Interviewer: The target is a post-transcriptional regulator from Vagococcus carniphilus, possibly just one domain of it: MTKISRTKRWLLKSVVKDWLNNLASNGYQGVTENDVWEYLCEYRWKKSSPETIALIKEDIEKMTPNEFFDYQQMKAMMTNDCQNIDDLM

The starting binder is a nanobody: EVQLVESGGGLVQPGGSLRLSCVGSGRYFRNGAIGWYRQAPGQEPEFLARILGGRIAQYADSVKGRFTISRDLAKSTVYLQMDYLKPEDTAVYYCNADIRMRGYDAWGQGTQVTVSS

Predicted structure:
Amino acid sequence: MTKISRTKRWLLKSVVKDWLNNLASNGYQGVTENDVWEYLCEYRWKKSSPETIALIKEDIEKMTPNEFFDYQQMKAMMTNDCQNIDDLM
Amino acid sequence: EVQLVESGGGLVQPGGSLRLSCVGSGRYFRNGAIGWYRQAPGQEPEFLARILGGRIAQYADSVKGRFTISRDLAKSTVYLQMDYLKPEDTAVYYCNADIRMRGYDAWGQGTQVTVSS
């Protein structure tokens, strides 16, 4: 799992916002910057991130909506299994 | 296996509203991507909206601003709120569960919506 410093998050904030704006213009709603950072740090860059800010920017710009939504669907299926136990109460 | 049942269709006047419901069962329904499509006679099916993970949604341009998709996880139900309905919204409306990780789709039987004076 790769952790991204608060400083790097600030430096890359505009790249993430631009990606989200393009996503929104294609009809998507409800995706936050934190959703993007979670995907990057916990899944896409689980083993290692690109070494430089320029390479990180390029990788974010290559990220497709389908890759991101596949992660969101996988995460949702893993998370809600525990809630079903509580519903049986 | 995923089973889906649509309801809430009917006859409504232009400018009116309807809320469709899709009740489903199974883990893939509760957690997966659930969408709405419609098909008018002699037309290809048209994507309307989908919801992923309970809060992330995508809308077709043709219905953006008029239709709203939502999910009630406790009731295993996905809703399509349709406002400002027009005669061209007349169609059979289908609920779909898209499970891309498994290459598998499930469809309901459809509910008729008719917008007419």
């Amino acid at each position: 799992m790769t952790k991204i410093s608060r400083t790097k998050r600030w430096l890359l904030k505009s790249v993430v916002k631009d990606w989200l704006n393009n996503l929104a213009s294609n009809g998507y709603q409800g995706v936050t910057e934190n959703d993007v950072w979670e995907y990057l740090c916990e899944y896409r860059w689980k083993k290692s991130s690109p070494e430089t800010i320029a390479l990180i920017k390029e990788d974010i710009e290559k990220m497709t909506p389908n890759e991101f939504f596949d992660y969101q669907q996988m995460k949702a299926m893993m998370t809600n299994d525990c809630q079903n136990i509580d519903d049986l109460m | 296996e995923v089973q889906l049942v649509e309801s809430g269709g009917g006859l409504v006047q232009p400018g009116g509203s309807l809320r469709l419901s899709c009740v489903g069962s199974g883990r893939y329904f509760r957690n997966g991507a659930i969408g709405w499509y419609r098909q008018a006679p002699g037309q290809e099916p048209e994507f309307l909206a989908r919801i992923l993970g309970g809060r992330i949604a995508q809308y077709a341009d043709s219905v953006k601003g008029r239709f709203t998709i939502s999910r009630d996880l406790a009731k295993s139900t996905v809703y399509l709120q349709m406002d400002y309905l027009k005669p061209e919204d007349t169609a059979v409306y289908y609920c779909n569960a898209d499970i891309r990780m498994r290459g598998y789709d499930a469809w309901g039987q459809g509910t008729q919506v008719t917008v007419s004076s």

Numbering each chain sequentially, without an antibody scheme, how does the binder sit?

Designer: Every structure here is computed, and each effect on binding comes from a calculation, not an experiment. CDR1 lies against the target's Ala76, Met77 and Asn80. CDR2 forms backbone hydrogen bonds with the target loop at Gly27 and Gln29, covers target Phe69 and makes a salt bridge to target Asp35. CDR3 reaches target Gln73.

Interviewer: The first trial makes the replacements Asn31Ser in CDR1 and Ala57Thr in CDR2. What happens?

Designer: They are predicted to be neutral, so the start remains the current lead. Ser31 still rests on target Ala76 and Met77 but gives up asparagine's hydrogen bond to Asn80. Thr57 keeps the bond to target Gln29, which uses only backbone atoms.

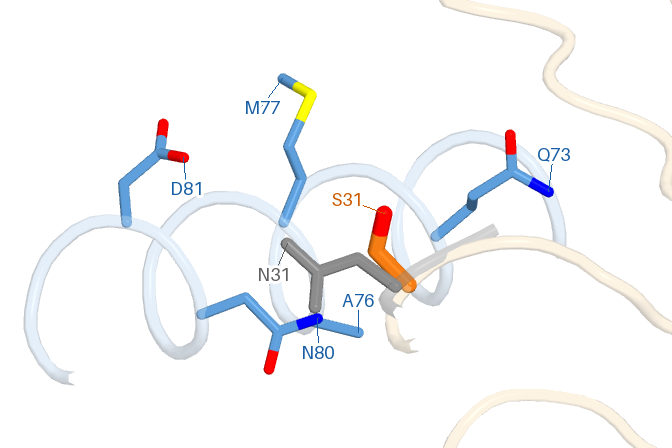
Asn31Ser near target Ala76, Met77 and Asn80, with the old side chain gray, the new one orange and target residues blue. Only one of the repeated predictions is pictured each time, with dashes for its possible hydrogen bonds; the text counts only contacts that most of the models share.

Interviewer: What about Tyr28Phe and Asn31Asp in CDR1, with Ile56Tyr in CDR2?

Designer: Predicted binding is essentially unchanged, and the lead stays. Tyr56 extends isoleucine's packing and hydrogen-bonds to target Asp35. However, Phe28 loses hold of target Met77, and Asp31, though bonded to target Asn84, puts negative charge near Asp81. Gains and losses may cancel.

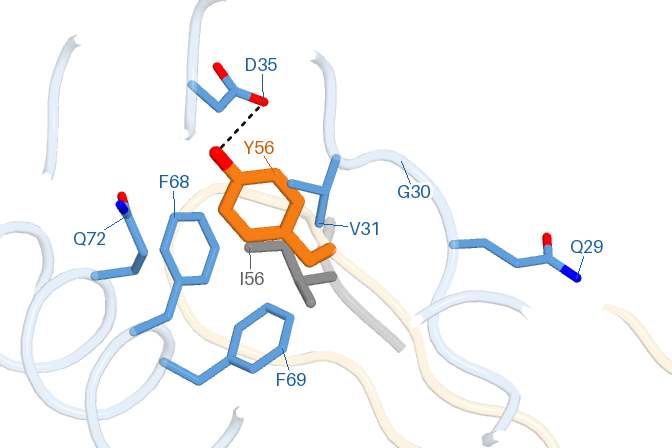
Ile56Tyr beside target Val31, Asp35, Phe69 and Gln72.

Interviewer: And Arg50Asp with Ala57Tyr, both in CDR2?

Designer: That pair is predicted to diminish binding, and yields no reliable pose. Arg50 hydrogen-bonds to target Tyr28, which the much shorter aspartate may not reach. Alternatively, a bulky Tyr57 could disturb the backbone pairing with target Gln29.

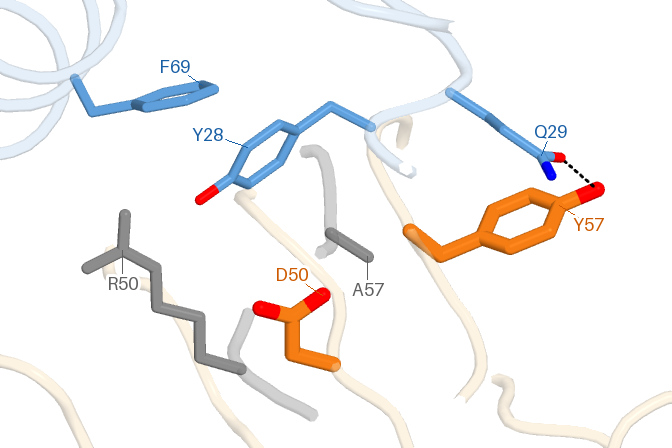
Ala57Tyr and Arg50Asp with target Tyr28, Gln29 and Phe69.

Interviewer: How do Tyr28Glu and Gly32Val fare in CDR1?

Designer: They are predicted to be deleterious, leaving the binder's placement uncertain. The binder's Tyr28 lies on target Met77, a greasy partner for a charged glutamate. Gly32 only grazes target Gln73, but valine could restrict the loop's shape.

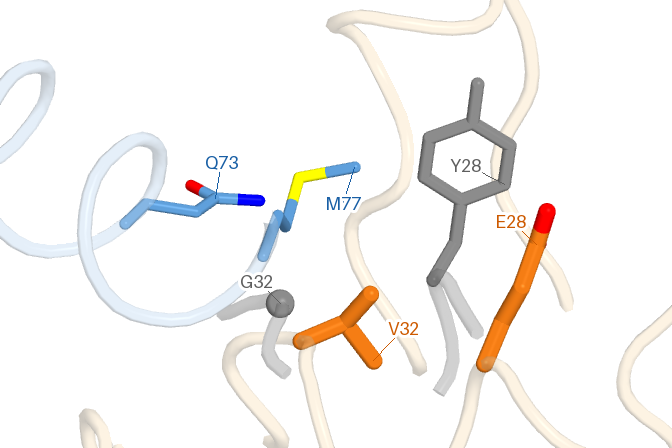
Tyr28Glu and Gly32Val near target Gln73 and Met77.

Interviewer: Suppose Asn31Ser comes with Arg55Gly in CDR2.

Designer: The combination is predicted to be harmful, with no dependable pose. Since Ser31 is tolerated in the first trial, suspicion falls on glycine, which removes Arg55's salt bridge to target Asp35 and its hydrogen bond to the Gly30 backbone.

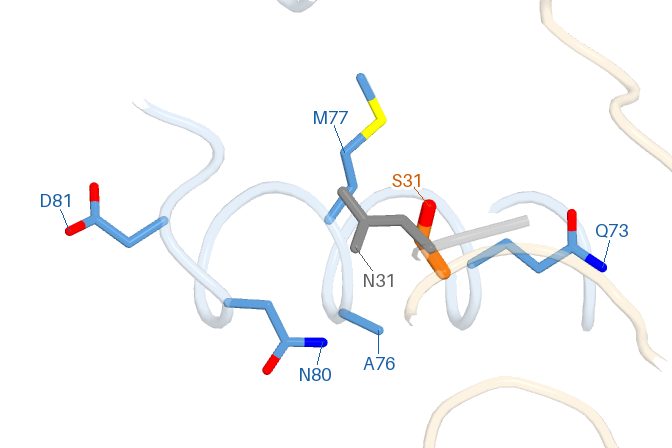
Asn31Ser among target Gln73, Ala76, Met77 and Asn80.

Interviewer: What of Asn31Ile with Ile56Thr?

Designer: These are predicted to diminish binding, and the complex cannot be modelled with confidence. Ile56 sits against target Val31, Phe69 and Gln72, where threonine offers less hydrophobic surface. Branched Ile31 may also fit poorly against target Ala76 and Met77.

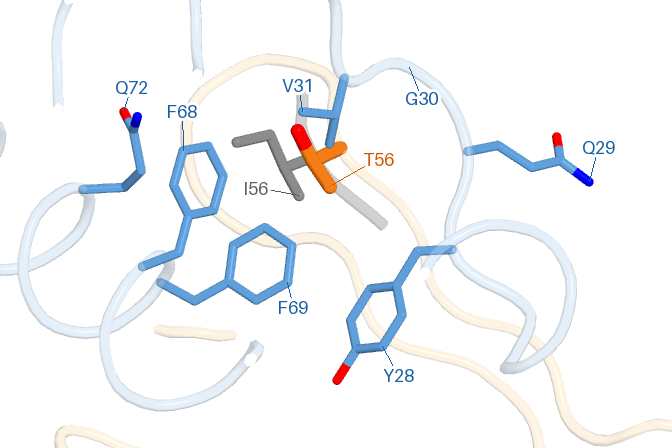
Ile56Thr beside target Val31, Phe69 and Gln72.

Interviewer: And Arg30His in CDR1 with Gln58Tyr in CDR2?

Designer: A harmful effect is predicted, again without a trustworthy pose, so the start still leads. Both original side chains make hydrogen bonds, Arg30 to target Asn84 and Gln58 to target Tyr28. Stiffer rings may not reproduce them.

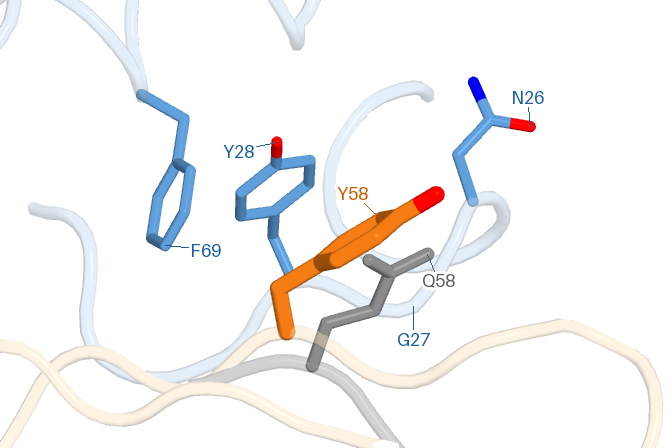
Gln58Tyr near target Asn26, Gly27 and Tyr28.

Interviewer: What does Asn31Ala do alongside Gly53Ser in CDR2?

Designer: The pair is predicted to boost binding and becomes the current lead. Ala31 drops the bond to target Asn80 but stays on Ala76 and Met77. Its backbone now hydrogen-bonds to target Gln73, as do those of CDR3's Arg100 and Met101. A small side chain may let the loops settle closer. Position 53 has no lasting contact before or after, though serine could affect loop shape.

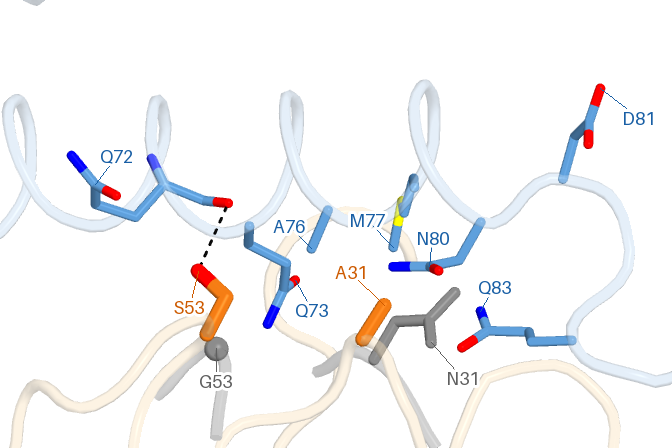
Asn31Ala and Gly53Ser with target Gln73, Ala76, Met77 and Asn80.

Interviewer: On that lead, what about Arg30Val, Ile56Lys and, in CDR3, Met101Pro?

Designer: They are predicted to be strongly deleterious, and no convincing pose emerges. Met101 nestles against target Gln73, Met74 and Met77, and proline lacks both its reach and a backbone hydrogen-bond donor. Lys56 would bring charge to target Val31 and Phe69. Arg30 only brushes target Asn80, making it a less obvious cause.

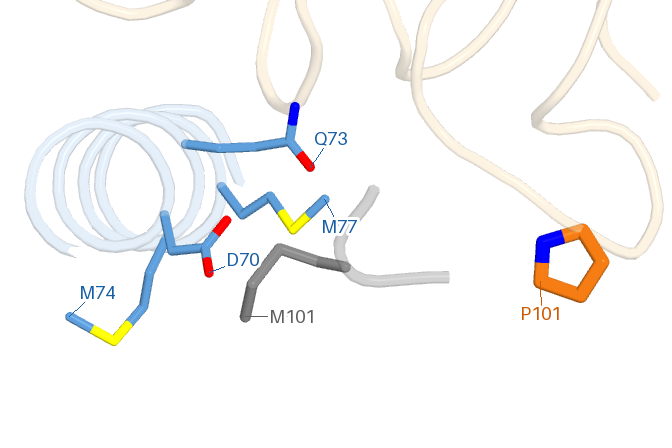
Met101Pro, overlaid on the earlier design's pose, with target Asp70, Gln73, Met74 and Met77.

Interviewer: How about Ala57Thr with Arg102Leu in CDR3?

Designer: This is predicted to be beneficial, and both carry forward. Thr57 preserves the backbone bond to target Gln29. Where Arg102 has no stable partner, leucine meets target Met77, and the binder's Ile99 joins it. That hydrophobic packing plausibly outweighs the loss of the bonds from Arg100 and Met101 to target Gln73.

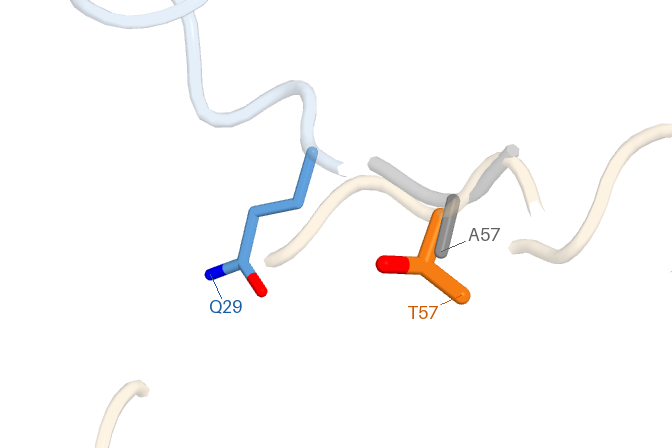
Ala57Thr next to target Gln29.

Interviewer: And Arg30Tyr with Leu52Val in CDR2?

Designer: Those are predicted to diminish binding, so the lead holds. Leu52 rests on target Phe69, which the shorter valine scarcely reaches. Tyr30 merely exchanges faint contact with target Asn80 and Asn84 for faint contact with Ala76. The binder's Arg55 also ends up near target Lys75, a like charge.

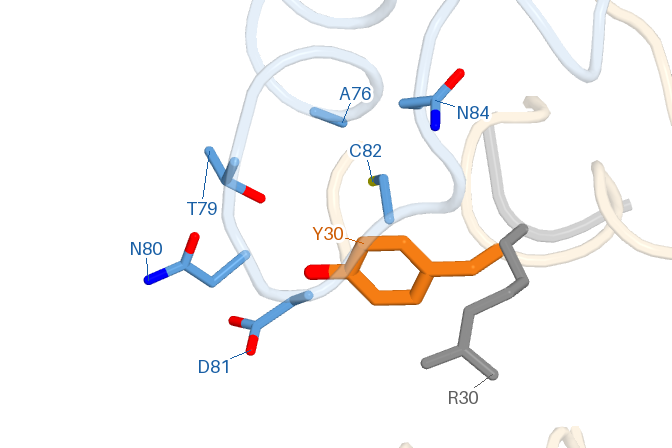
Arg30Tyr near target Ala76, Asn80 and Asn84.

Interviewer: What follows from Arg27Tyr and Tyr28Gln in CDR1, plus Gln58Tyr?

Designer: The set is predicted to be harmless but no improvement, and is not kept. Tyr27 takes up the packing on target Met77 that Gln28 abandons, so one ring may stand in for the other. Tyr58 lies along the target loop without glutamine's hydrogen bonds, and the binder's Tyr59 lets go of that loop. Tyrosine at 58 is thus tolerable in this setting.

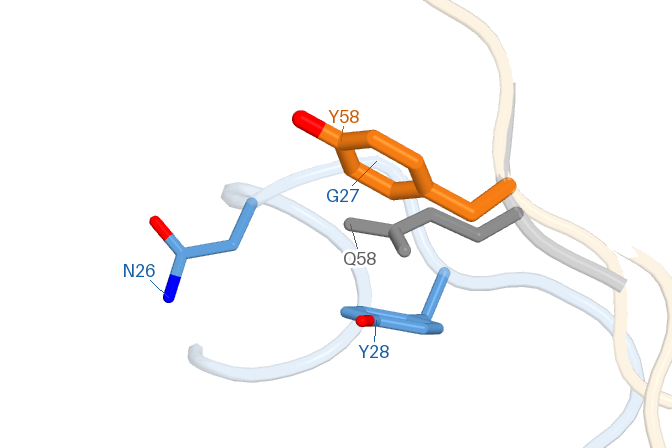
Gln58Tyr against target Asn26, Gly27 and Tyr28.

Interviewer: What about Leu52Trp with Arg100Thr in CDR3?

Designer: Together they are predicted to be deleterious. Trp52 keeps target Phe69 and adds target Tyr28, but the binder's Gln58 loses its bond to that tyrosine. Thr100 gains a backbone bond to target Gln73 while surrendering arginine's salt bridge to Asp70 and packing on Asn66. Crowding or the missing charge could be responsible.

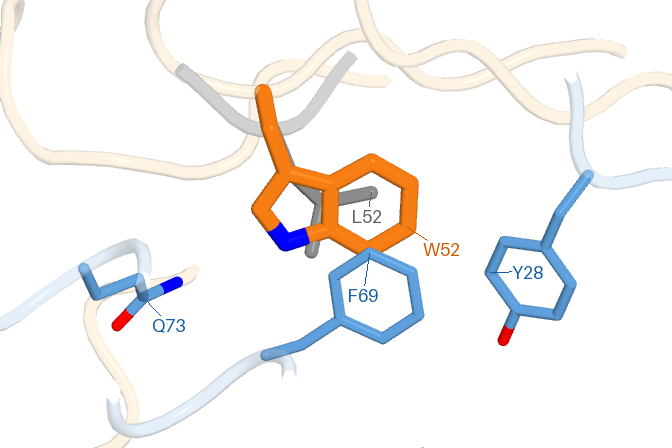
Leu52Trp with target Tyr28, Phe69 and Gln73.

Interviewer: And two lysines in CDR2, Arg55Lys and Gln58Lys?

Designer: They are predicted to be helpful and give a new lead. Lys55 retains the salt bridge to target Asp35, though not the bond to Gly30. Lys58 lies on target Gly27 and Tyr28 without glutamine's hydrogen bonds. The binder's Tyr59 loses its loop contacts, while Leu52 and Arg100 engage target Gln73. These mixed changes do not clearly explain the gain.

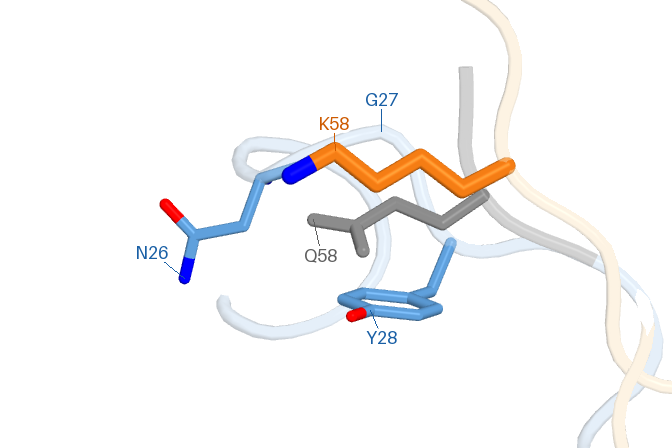
Gln58Lys beside target Asn26, Gly27 and Tyr28.

Interviewer: How do Arg27Gln and Ala31Val do in CDR1?

Designer: The prediction is that they diminish binding. Gln27 loses arginine's light touch on target Met77. Val31 still meets target Ala76 and Met77, but its backbone bond to Gln73 disappears, along with Arg100's bond and Lys55's salt bridge. Valine's branching may shift the binder, which would also fit the earlier result with Ile31.

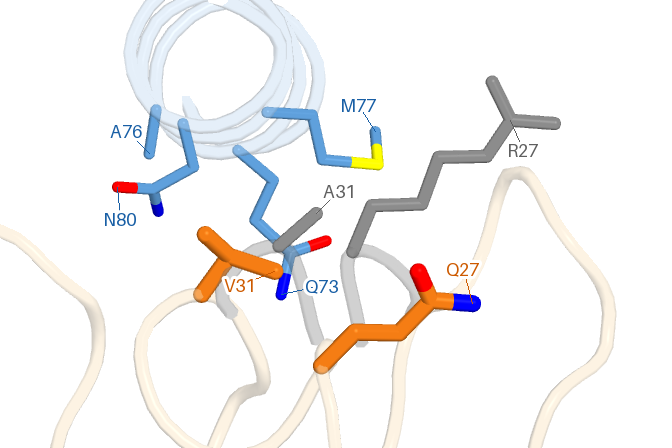
Ala31Val and Arg27Gln near target Gln73, Ala76 and Met77.

Interviewer: What if Lys58Gln is paired with Asp98Asn in CDR3?

Designer: That is predicted to be neutral, leaving the lead in place. Gln58 recovers its hydrogen bonds to target Asn26 and Tyr28, and Asn98 keeps the backbone bond to target Gln73, though Arg100 loses its own. Extra hydrogen bonds at one spot need not improve the whole interface.

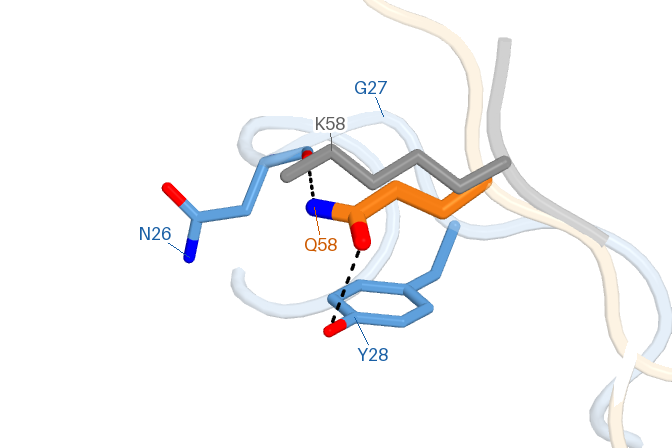
Lys58Gln with target Asn26, Gly27 and Tyr28.

Interviewer: And Ala33Val in CDR1 with Arg50Pro?

Designer: These are predicted to be very harmful. Val33, like alanine, only skims target Gln73, and Pro50 loses what little contact arginine has here with target Tyr28. Such small changes hardly account for the drop; proline may distort the strand supporting CDR2.

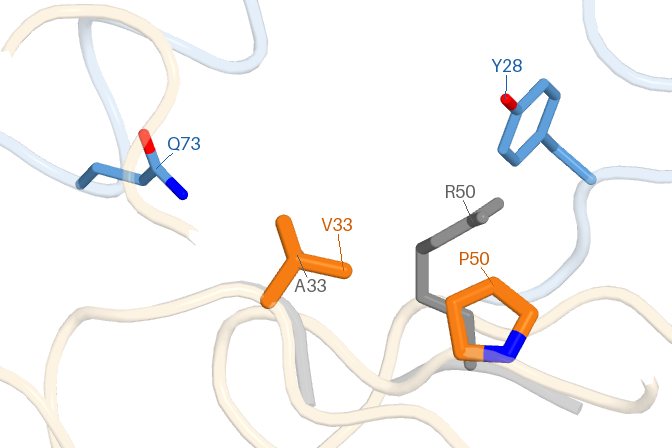
Ala33Val and Arg50Pro near target Tyr28 and Gln73.

Interviewer: What about Ala33Thr, Arg50Lys and Asp98His?

Designer: The trio is predicted to boost binding and takes the lead. Thr33 hydrogen-bonds to target Gln73, using a hydroxyl that alanine and valine lack. Lys50 turns a marginal contact with target Tyr28 into packing and a hydrogen bond. His98 keeps the backbone bond to target Gln73. The new bonds probably help, but their shares cannot be separated.

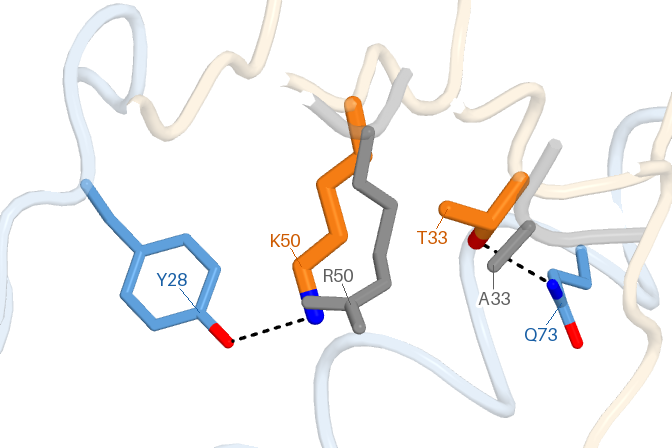
Arg50Lys and Ala33Thr with target Tyr28 and Gln73.

Interviewer: Which design is best overall?

Designer: That last one, whose sequence is: EVQLVESGGGLVQPGGSLRLSCVGSGRYFRAGTIGWYRQAPGQEPEFLAKILSGKITKYADSVKGRFTISRDLAKSTVYLQMDYLKPEDTAVYYCNAHIRMLGYDAWGQGTQVTVSS

It carries Asn31Ala, Ala33Thr, Arg50Lys, Gly53Ser, Arg55Lys, Ala57Thr, Gln58Lys, Asp98His and Arg102Leu. It is predicted to bind far better than the start, with a confidently modelled interface.

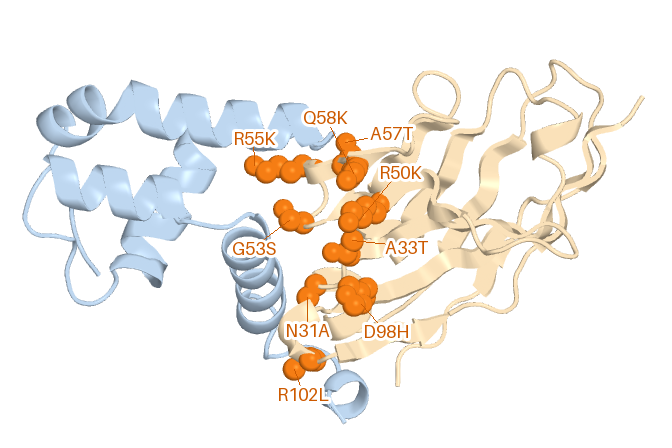
The whole final complex, with the target pale blue, the binder pale orange and side chains that differ from the start as orange spheres.

Interviewer: So what does this target want from a binder?

Designer: The predictions favor hydrophobic cover on its helical surface. Target Met77 takes the binder's Tyr28, Ile99 and a small Ala31, Met74 takes Met101, and Phe69 takes a medium-sized Leu52, with Ile56 nearby on target Val31. Leu102 arrives with a gain, although its contact does not persist in the final model.

Target Gln73 is a hub for hydrogen bonds, from Thr33 and the CDR3 backbone. Positive side chains at binder positions 27, 55 and 100 meet target Asp81, Asp35 and Asp70. The target's loop pairs with the backbone at binder position 57, while long side chains at 50 and 58 lie against target Tyr28.

Because replacements always come in groups, individual blame is tentative. Still, the predictions argue against proline at 50 or 101, aspartate at 50, branched residues at 31, resizing Leu52, threonine or lysine at 56, and removing the positive charge at 55 or 100.